# Nanobody variants against a hemerythrin-like metal-binding protein

Target, a hemerythrin-like metal-binding protein from Terriglobia: MTDMPLFKWTKAHAVFVNEVDAQHQNLFRMADELHRAILGGADTARTLELLKALIAAAEDHFTYEERLMRASEYAAYPWHKQQHDTVRKRAAQFVPRIESGEGEAAILLLEFLSGWLKDHTSLTDRMLGAHLRNYYRLRSLAS

Starting nanobody (the binder, numbered sequentially along its chain): DVQLVESGGGLVQPGGSLRLSCAASESISNFFSLAWYRQGPGEQRELVAVIYKGKKPYYADSVKGRFTISRDNAKNMVYLLMSNLRPEDTAVYYCNRMRRGPWGQGTQVTVSS

All structures and binding changes are computed by a model, not measured.

(1) G54→S + K56→R, both in CDR2, is predicted to bind far worse than the starting design. Binder G54 originally grazes target T2, while K56 lies along target D3, M4 and P5 and shares a main-chain hydrogen bond with M4. The model cannot place the variant reliably. Arginine keeps the positive charge, so shape or loop conformation may be responsible, but the replacements are not separated here.

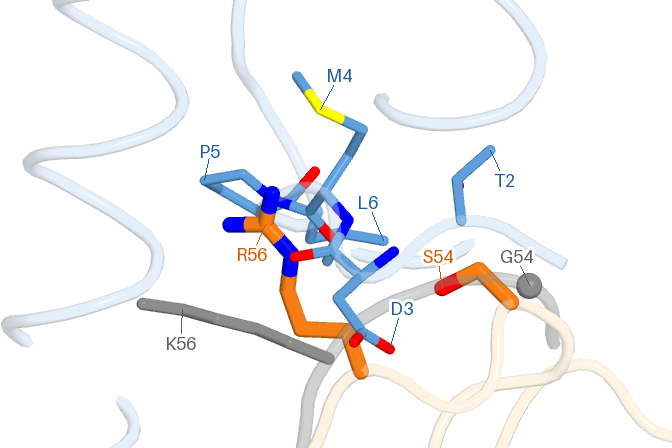
G54→S + K56→R overlaid on the earlier pose, with old side chains in gray, new ones in orange and target T2 to L6 in blue. Throughout, dashed lines are the polar contacts of just the one model drawn; a bond that most other predictions lack is treated as absent in the text.

(2) F32→L, in CDR1, gives a large predicted loss against the starting design. The phenylalanine rests against target L6, L110, E111 and S114, linking the N-terminal loop to a helix. With leucine, no dependable arrangement emerges. Hydrophobicity alone thus seems insufficient, and the site may need the breadth of the ring.

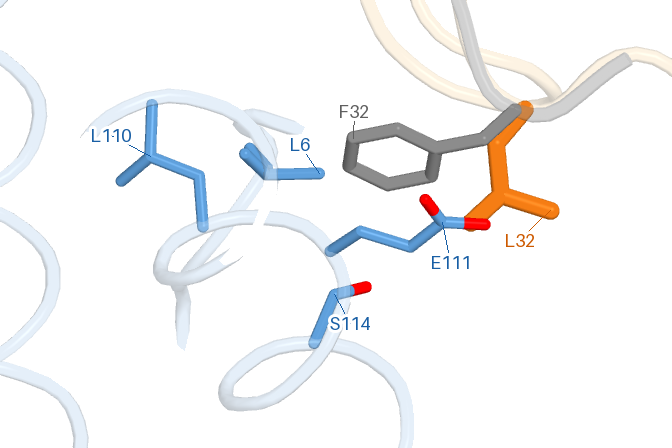
F32→L overlaid on the earlier pose, among target L6, L110, E111 and S114.

(3) F32→L + K56→L + G101→S is a far poorer predicted binder than the starting design. Besides removing the ring, it alters binder K56, beside the target's N-terminal loop, and CDR3 residue G101, which has no consistent contact. The binder's position is again uncertain. F32→L could account for the loss by itself, so little is learned about the other two.

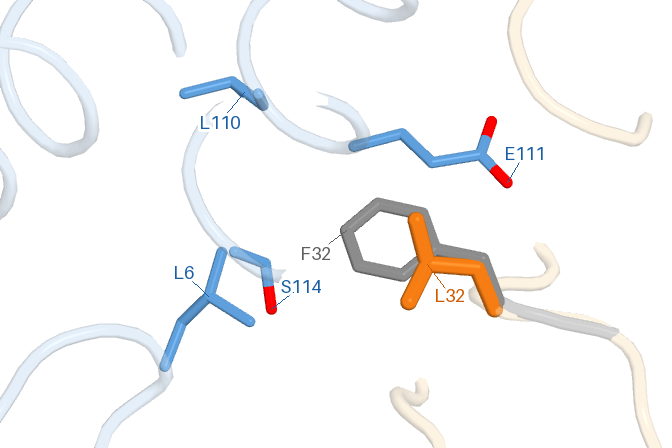
F32→L from the triple variant, overlaid on the earlier pose beside target L6, L110, E111 and S114.

(4) R100→K, in CDR3, is predicted to bind better and becomes the best design so far. The arginine only brushes target E104 and L108, whereas the lysine settles against E104 and hydrogen-bonds to it through the backbone. Elsewhere, binder K55 loses contact with target M4. Since the charge is unchanged, the gain may reflect an easier fit of the slimmer side chain beside the glutamate.

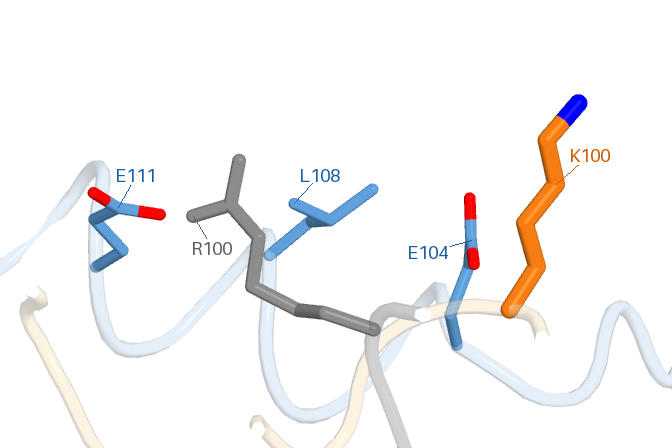
R100→K with target E104, L108 and E111.

(5) Y52→F + Y58→F + R99→T has a strongly negative predicted effect relative to variant 4. In that design, binder Y52 contacts target L6 and H35 and hydrogen-bonds to H35, Y58 leans on target L39, and R99 forms a salt bridge with target E111. The variant lacks both tyrosine hydroxyls and the arginine's charge, and yields no trustworthy complex. Loss of the polar contacts is a plausible cause, though no single replacement can be blamed.

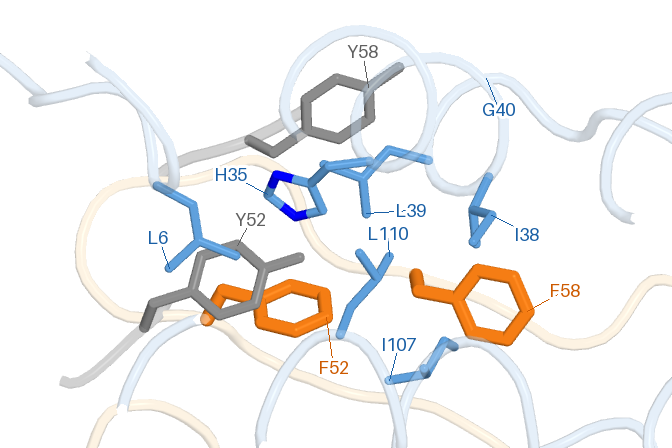
Y52→F + Y58→F with target residues including L6, H35, I38 and L39.

(6) Y58→W is much less likely to bind than variant 4, by the model. The CDR2 tyrosine sits against target L39, and with tryptophan the binding mode is unresolved. The larger indole may be hard to accommodate in this particular sequence background.

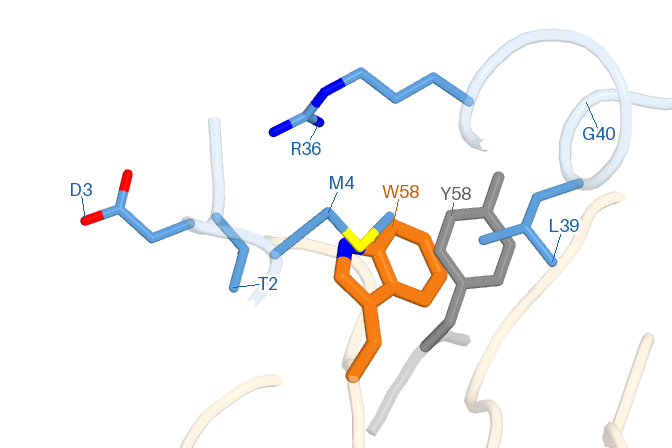
Y58→W with target T2, D3, M4, R36, L39 and G40.

(7) S33→L + K55→G + M98→Y brings a large predicted loss from variant 4. Beforehand, binder S33 skims target I107, K55 contacts target L6, and M98 lies against target I107. The variant, which the model cannot position with confidence, removes one contacting side chain and enlarges two near the same isoleucine. Either lost packing or crowding could contribute.

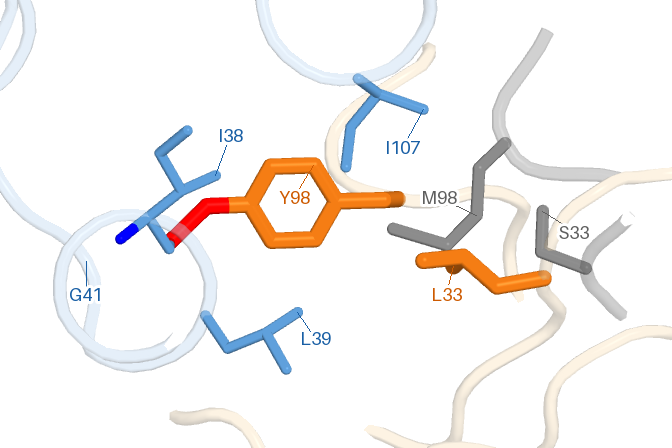
S33→L + M98→Y with target I38, L39, G41 and I107.

(8) G54→S alone is predicted to bind far worse than variant 4. The glycine makes only glancing contact with target T2, and the serine variant has no reliable placement. The contacts do not explain so large an effect, but this replacement may have sufficed for the loss in variant 1.

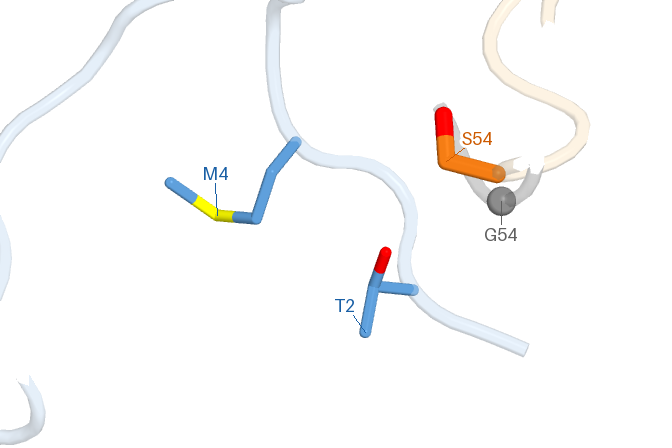
G54→S overlaid on the earlier pose, near target T2 and M4.

(9) F32→L + G54→S + M98→Y is a much poorer predicted binder than variant 4. There, binder F32 reaches target I107 as well as its original partners, M98 also contacts I107, and G54 lies near target T2. No convincing complex is found for the variant. Because F32→L and G54→S are each damaging alone, the part played by M98→Y remains unknown.

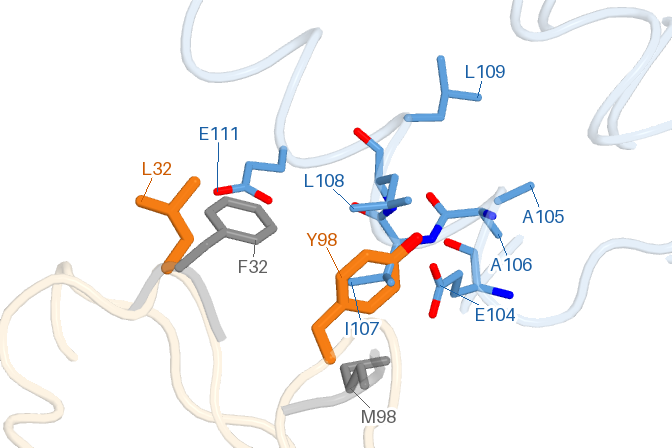
F32→L + M98→Y overlaid on the earlier pose, with target residues including E104, I107 and E111.

(10) Y58→W + R99→K is predicted to bind worse than variant 4. Binder W58 keeps the contact with target L39, but K99 gives up the arginine's salt bridge to target E111 and scarcely reaches target E104. Binder F32 also loses target I107. These losses may explain the decline, although not why it is milder than with Y58→W alone.

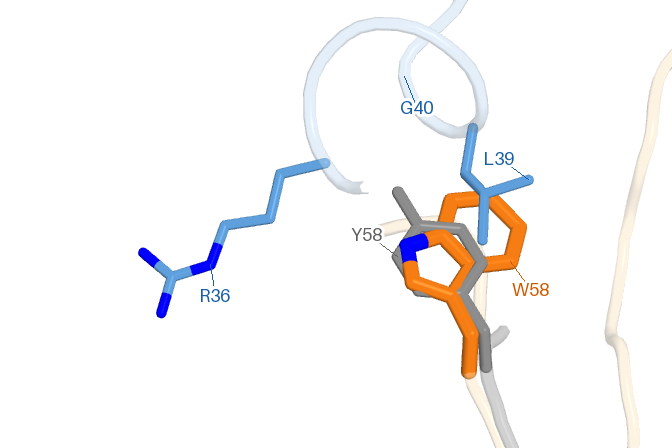
Y58→W with target R36, L39 and G40.

(11) S33→L + G54→R + Y58→W gives a large predicted gain over variant 4 and becomes the best design so far. The binder shifts on the target. Where its serine hardly met target I107, L33 now rests on both L39 and I107, a hydrophobic pair well suited to leucine. Binder position 58 leaves target L39, and the tryptophan lies against target M4 and P5 and hydrogen-bonds with T2, including its backbone. Binder R54 has no lasting contact. Framework residue Y37 gains a hydrogen bond to the backbone of target L39, and binder Y52 and K55 both pick up target P5. Tryptophan, unfavorable alone, seems to suit the shifted arrangement, perhaps because L33 takes over the contact with target L39. The gain can be assigned only to the combination.

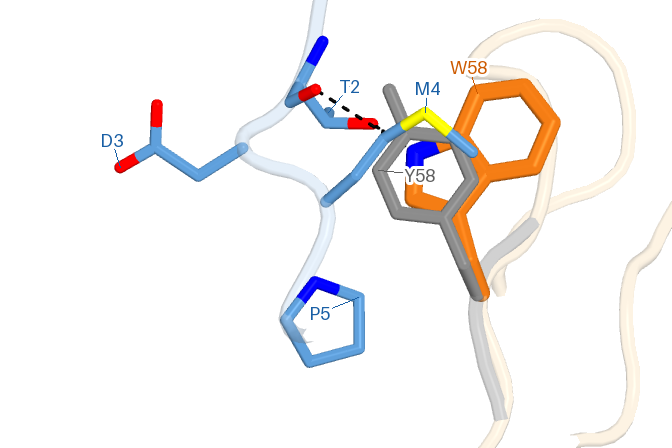
Y58→W with target T2, D3, M4 and P5, the old binder overlaid on the new pose.

(12) Y52→H is far less likely to bind than variant 11, by the model. The tyrosine fits against target P5, L6 and H35 and hydrogen-bonds to H35. With histidine, the binder's location becomes uncertain. The shorter, more polar ring probably cannot supply both the packing and the reach for that bond.

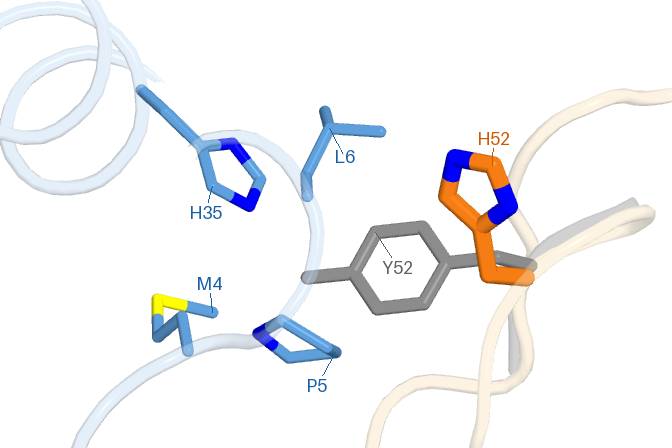
Y52→H overlaid on the earlier pose, beside target M4, P5, L6 and H35.

(13) L33→Y has a negative predicted effect relative to variant 11. The tyrosine retains target L39 and adds target H35 and L110, but loses the leucine's contact with target I107. Touching more residues does not help here, which suggests that an aliphatic side chain spanning L39 and I107 is the better fit.

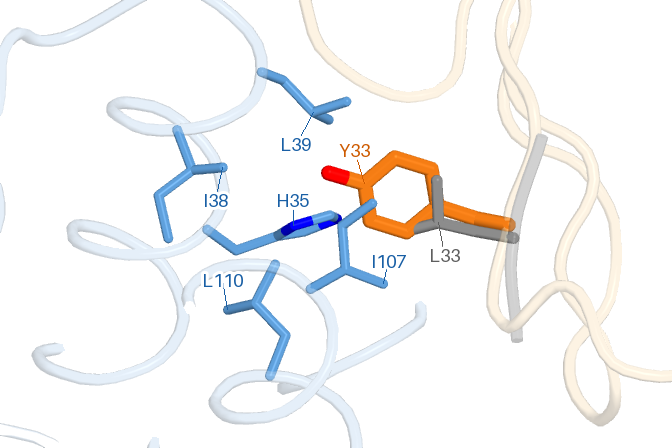
L33→Y with target H35, I38, L39, I107 and L110.

(14) Y59→H, in CDR2, leaves predicted binding essentially unchanged, and variant 11 remains the best design so far. The tyrosine's backbone hydrogen bond to target T2 gives way to a marginal contact, so that bond appears to contribute little.

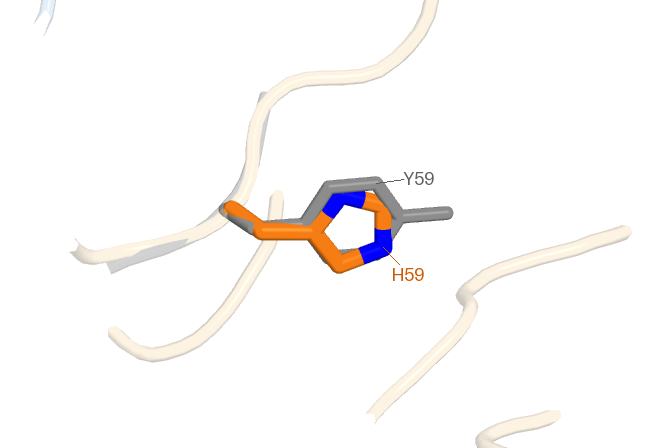
Y59→H, with no target residue near enough to be drawn.

(15) K56→A + R97→A is a better predicted binder than variant 11 and becomes the best design so far. Binder position 56 largely withdraws from target P5, and position 97 trades a salt bridge with target E104 for a faint contact with target I107. Binder R99 also loses its contacts with target G40 and G41. In return, binder Y37 and M98 close against target L39, and W58 against target T2. Trimming the long, charged side chains may allow closer seating that outweighs the salt bridge, though neither replacement is tested alone.

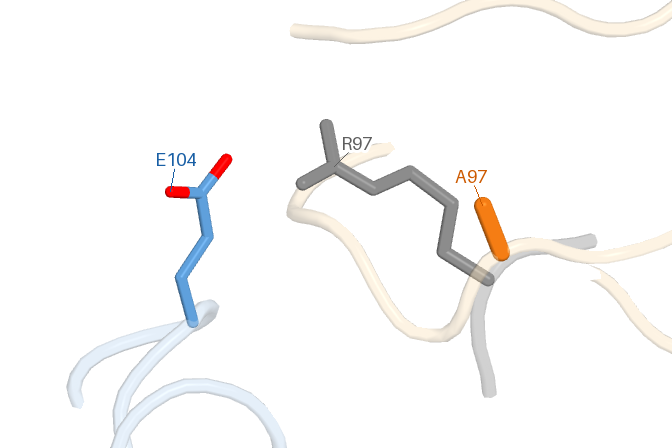
R97→A with target E104.

(16) F32→D + W58→L produces a large predicted loss from variant 15. Binder F32 had been surrounded by target L6, I107, L110, E111 and S114, while W58 covered target M1, T2, M4 and P5 and hydrogen-bonded to the T2 backbone. The model finds no credible placement for the variant. Both replacements may contribute, since aspartate brings a negative charge to a largely hydrophobic site beside a glutamate, and leucine lacks the indole's broad face and NH group.

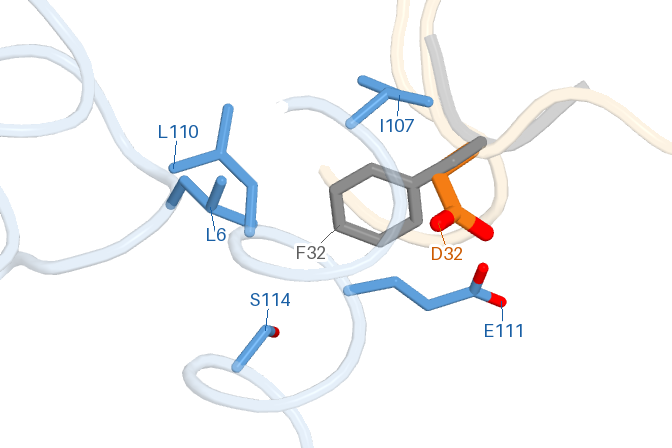
F32→D overlaid on the earlier pose, among target L6, I107, L110, E111 and S114.

(17) A97→Y is predicted to bind worse than variant 15. The alanine just reaches target I107, whereas the tyrosine finds no stable partner, and binder Y37 loses its packing against target L39. Y37 also lacked that packing with arginine at 97, so bulk here may hinder close seating.

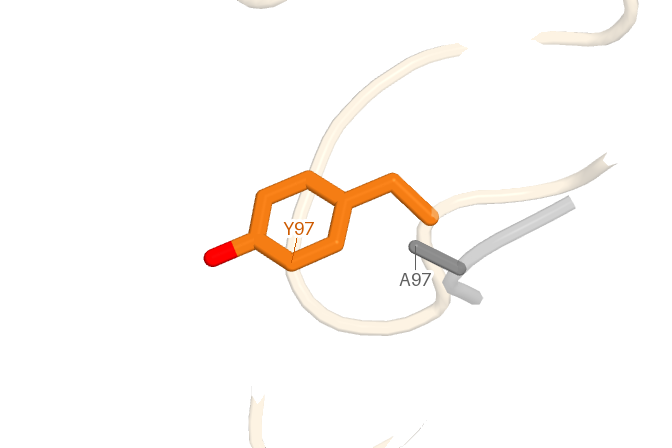
A97→Y, with no target residue within drawing distance.

The best design overall is variant 15, which carries S33→L + G54→R + K56→A + Y58→W + R97→A + R100→K and is predicted to bind far better than the starting design, with a confidently modelled interface.

Final sequence: DVQLVESGGGLVQPGGSLRLSCAASESISNFFLLAWYRQGPGEQRELVAVIYKRKAPWYADSVKGRFTISRDNAKNMVYLLMSNLRPEDTAVYYCNAMRKGPWGQGTQVTVSS

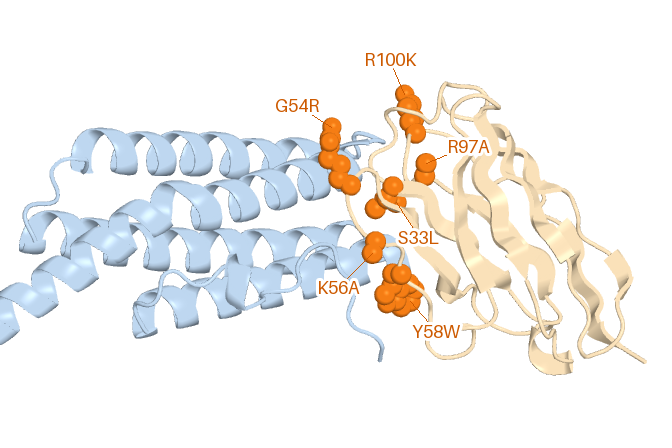
The final complex, with the target in pale blue, the binder in pale orange and side chains that differ from the start as orange spheres.

The predictions favor a binder that covers the target's hydrophobic helical surface while holding its N-terminal loop. On the helices, they favor phenylalanine at binder position 32, between target L6 and the I107 to S114 stretch, and leucine at 33 across target L39 and I107. Binder M98 and framework residues Y37 and L47 complete the packing around target L39. Along the loop, they favor tyrosine at 52, which contacts target P5 and L6 and hydrogen-bonds to H35, and tryptophan at 58, though the latter is favorable only in the company of L33 and R54. Binder K55 adds packing on target P5 and L6, and framework D61 hydrogen-bonds to target M1 and T2. Near target E104, the preferred design has arginine at 99 and lysine at 100, with a small residue at 97.

The predictions argue against leucine at 32, and probably a negative charge there, as well as histidine at 52, serine at 54 and tyrosine at 33 or 97. Close hydrophobic fit appears to count for more than keeping every salt bridge, and a replacement that is unfavorable alone can still belong to a favored combination.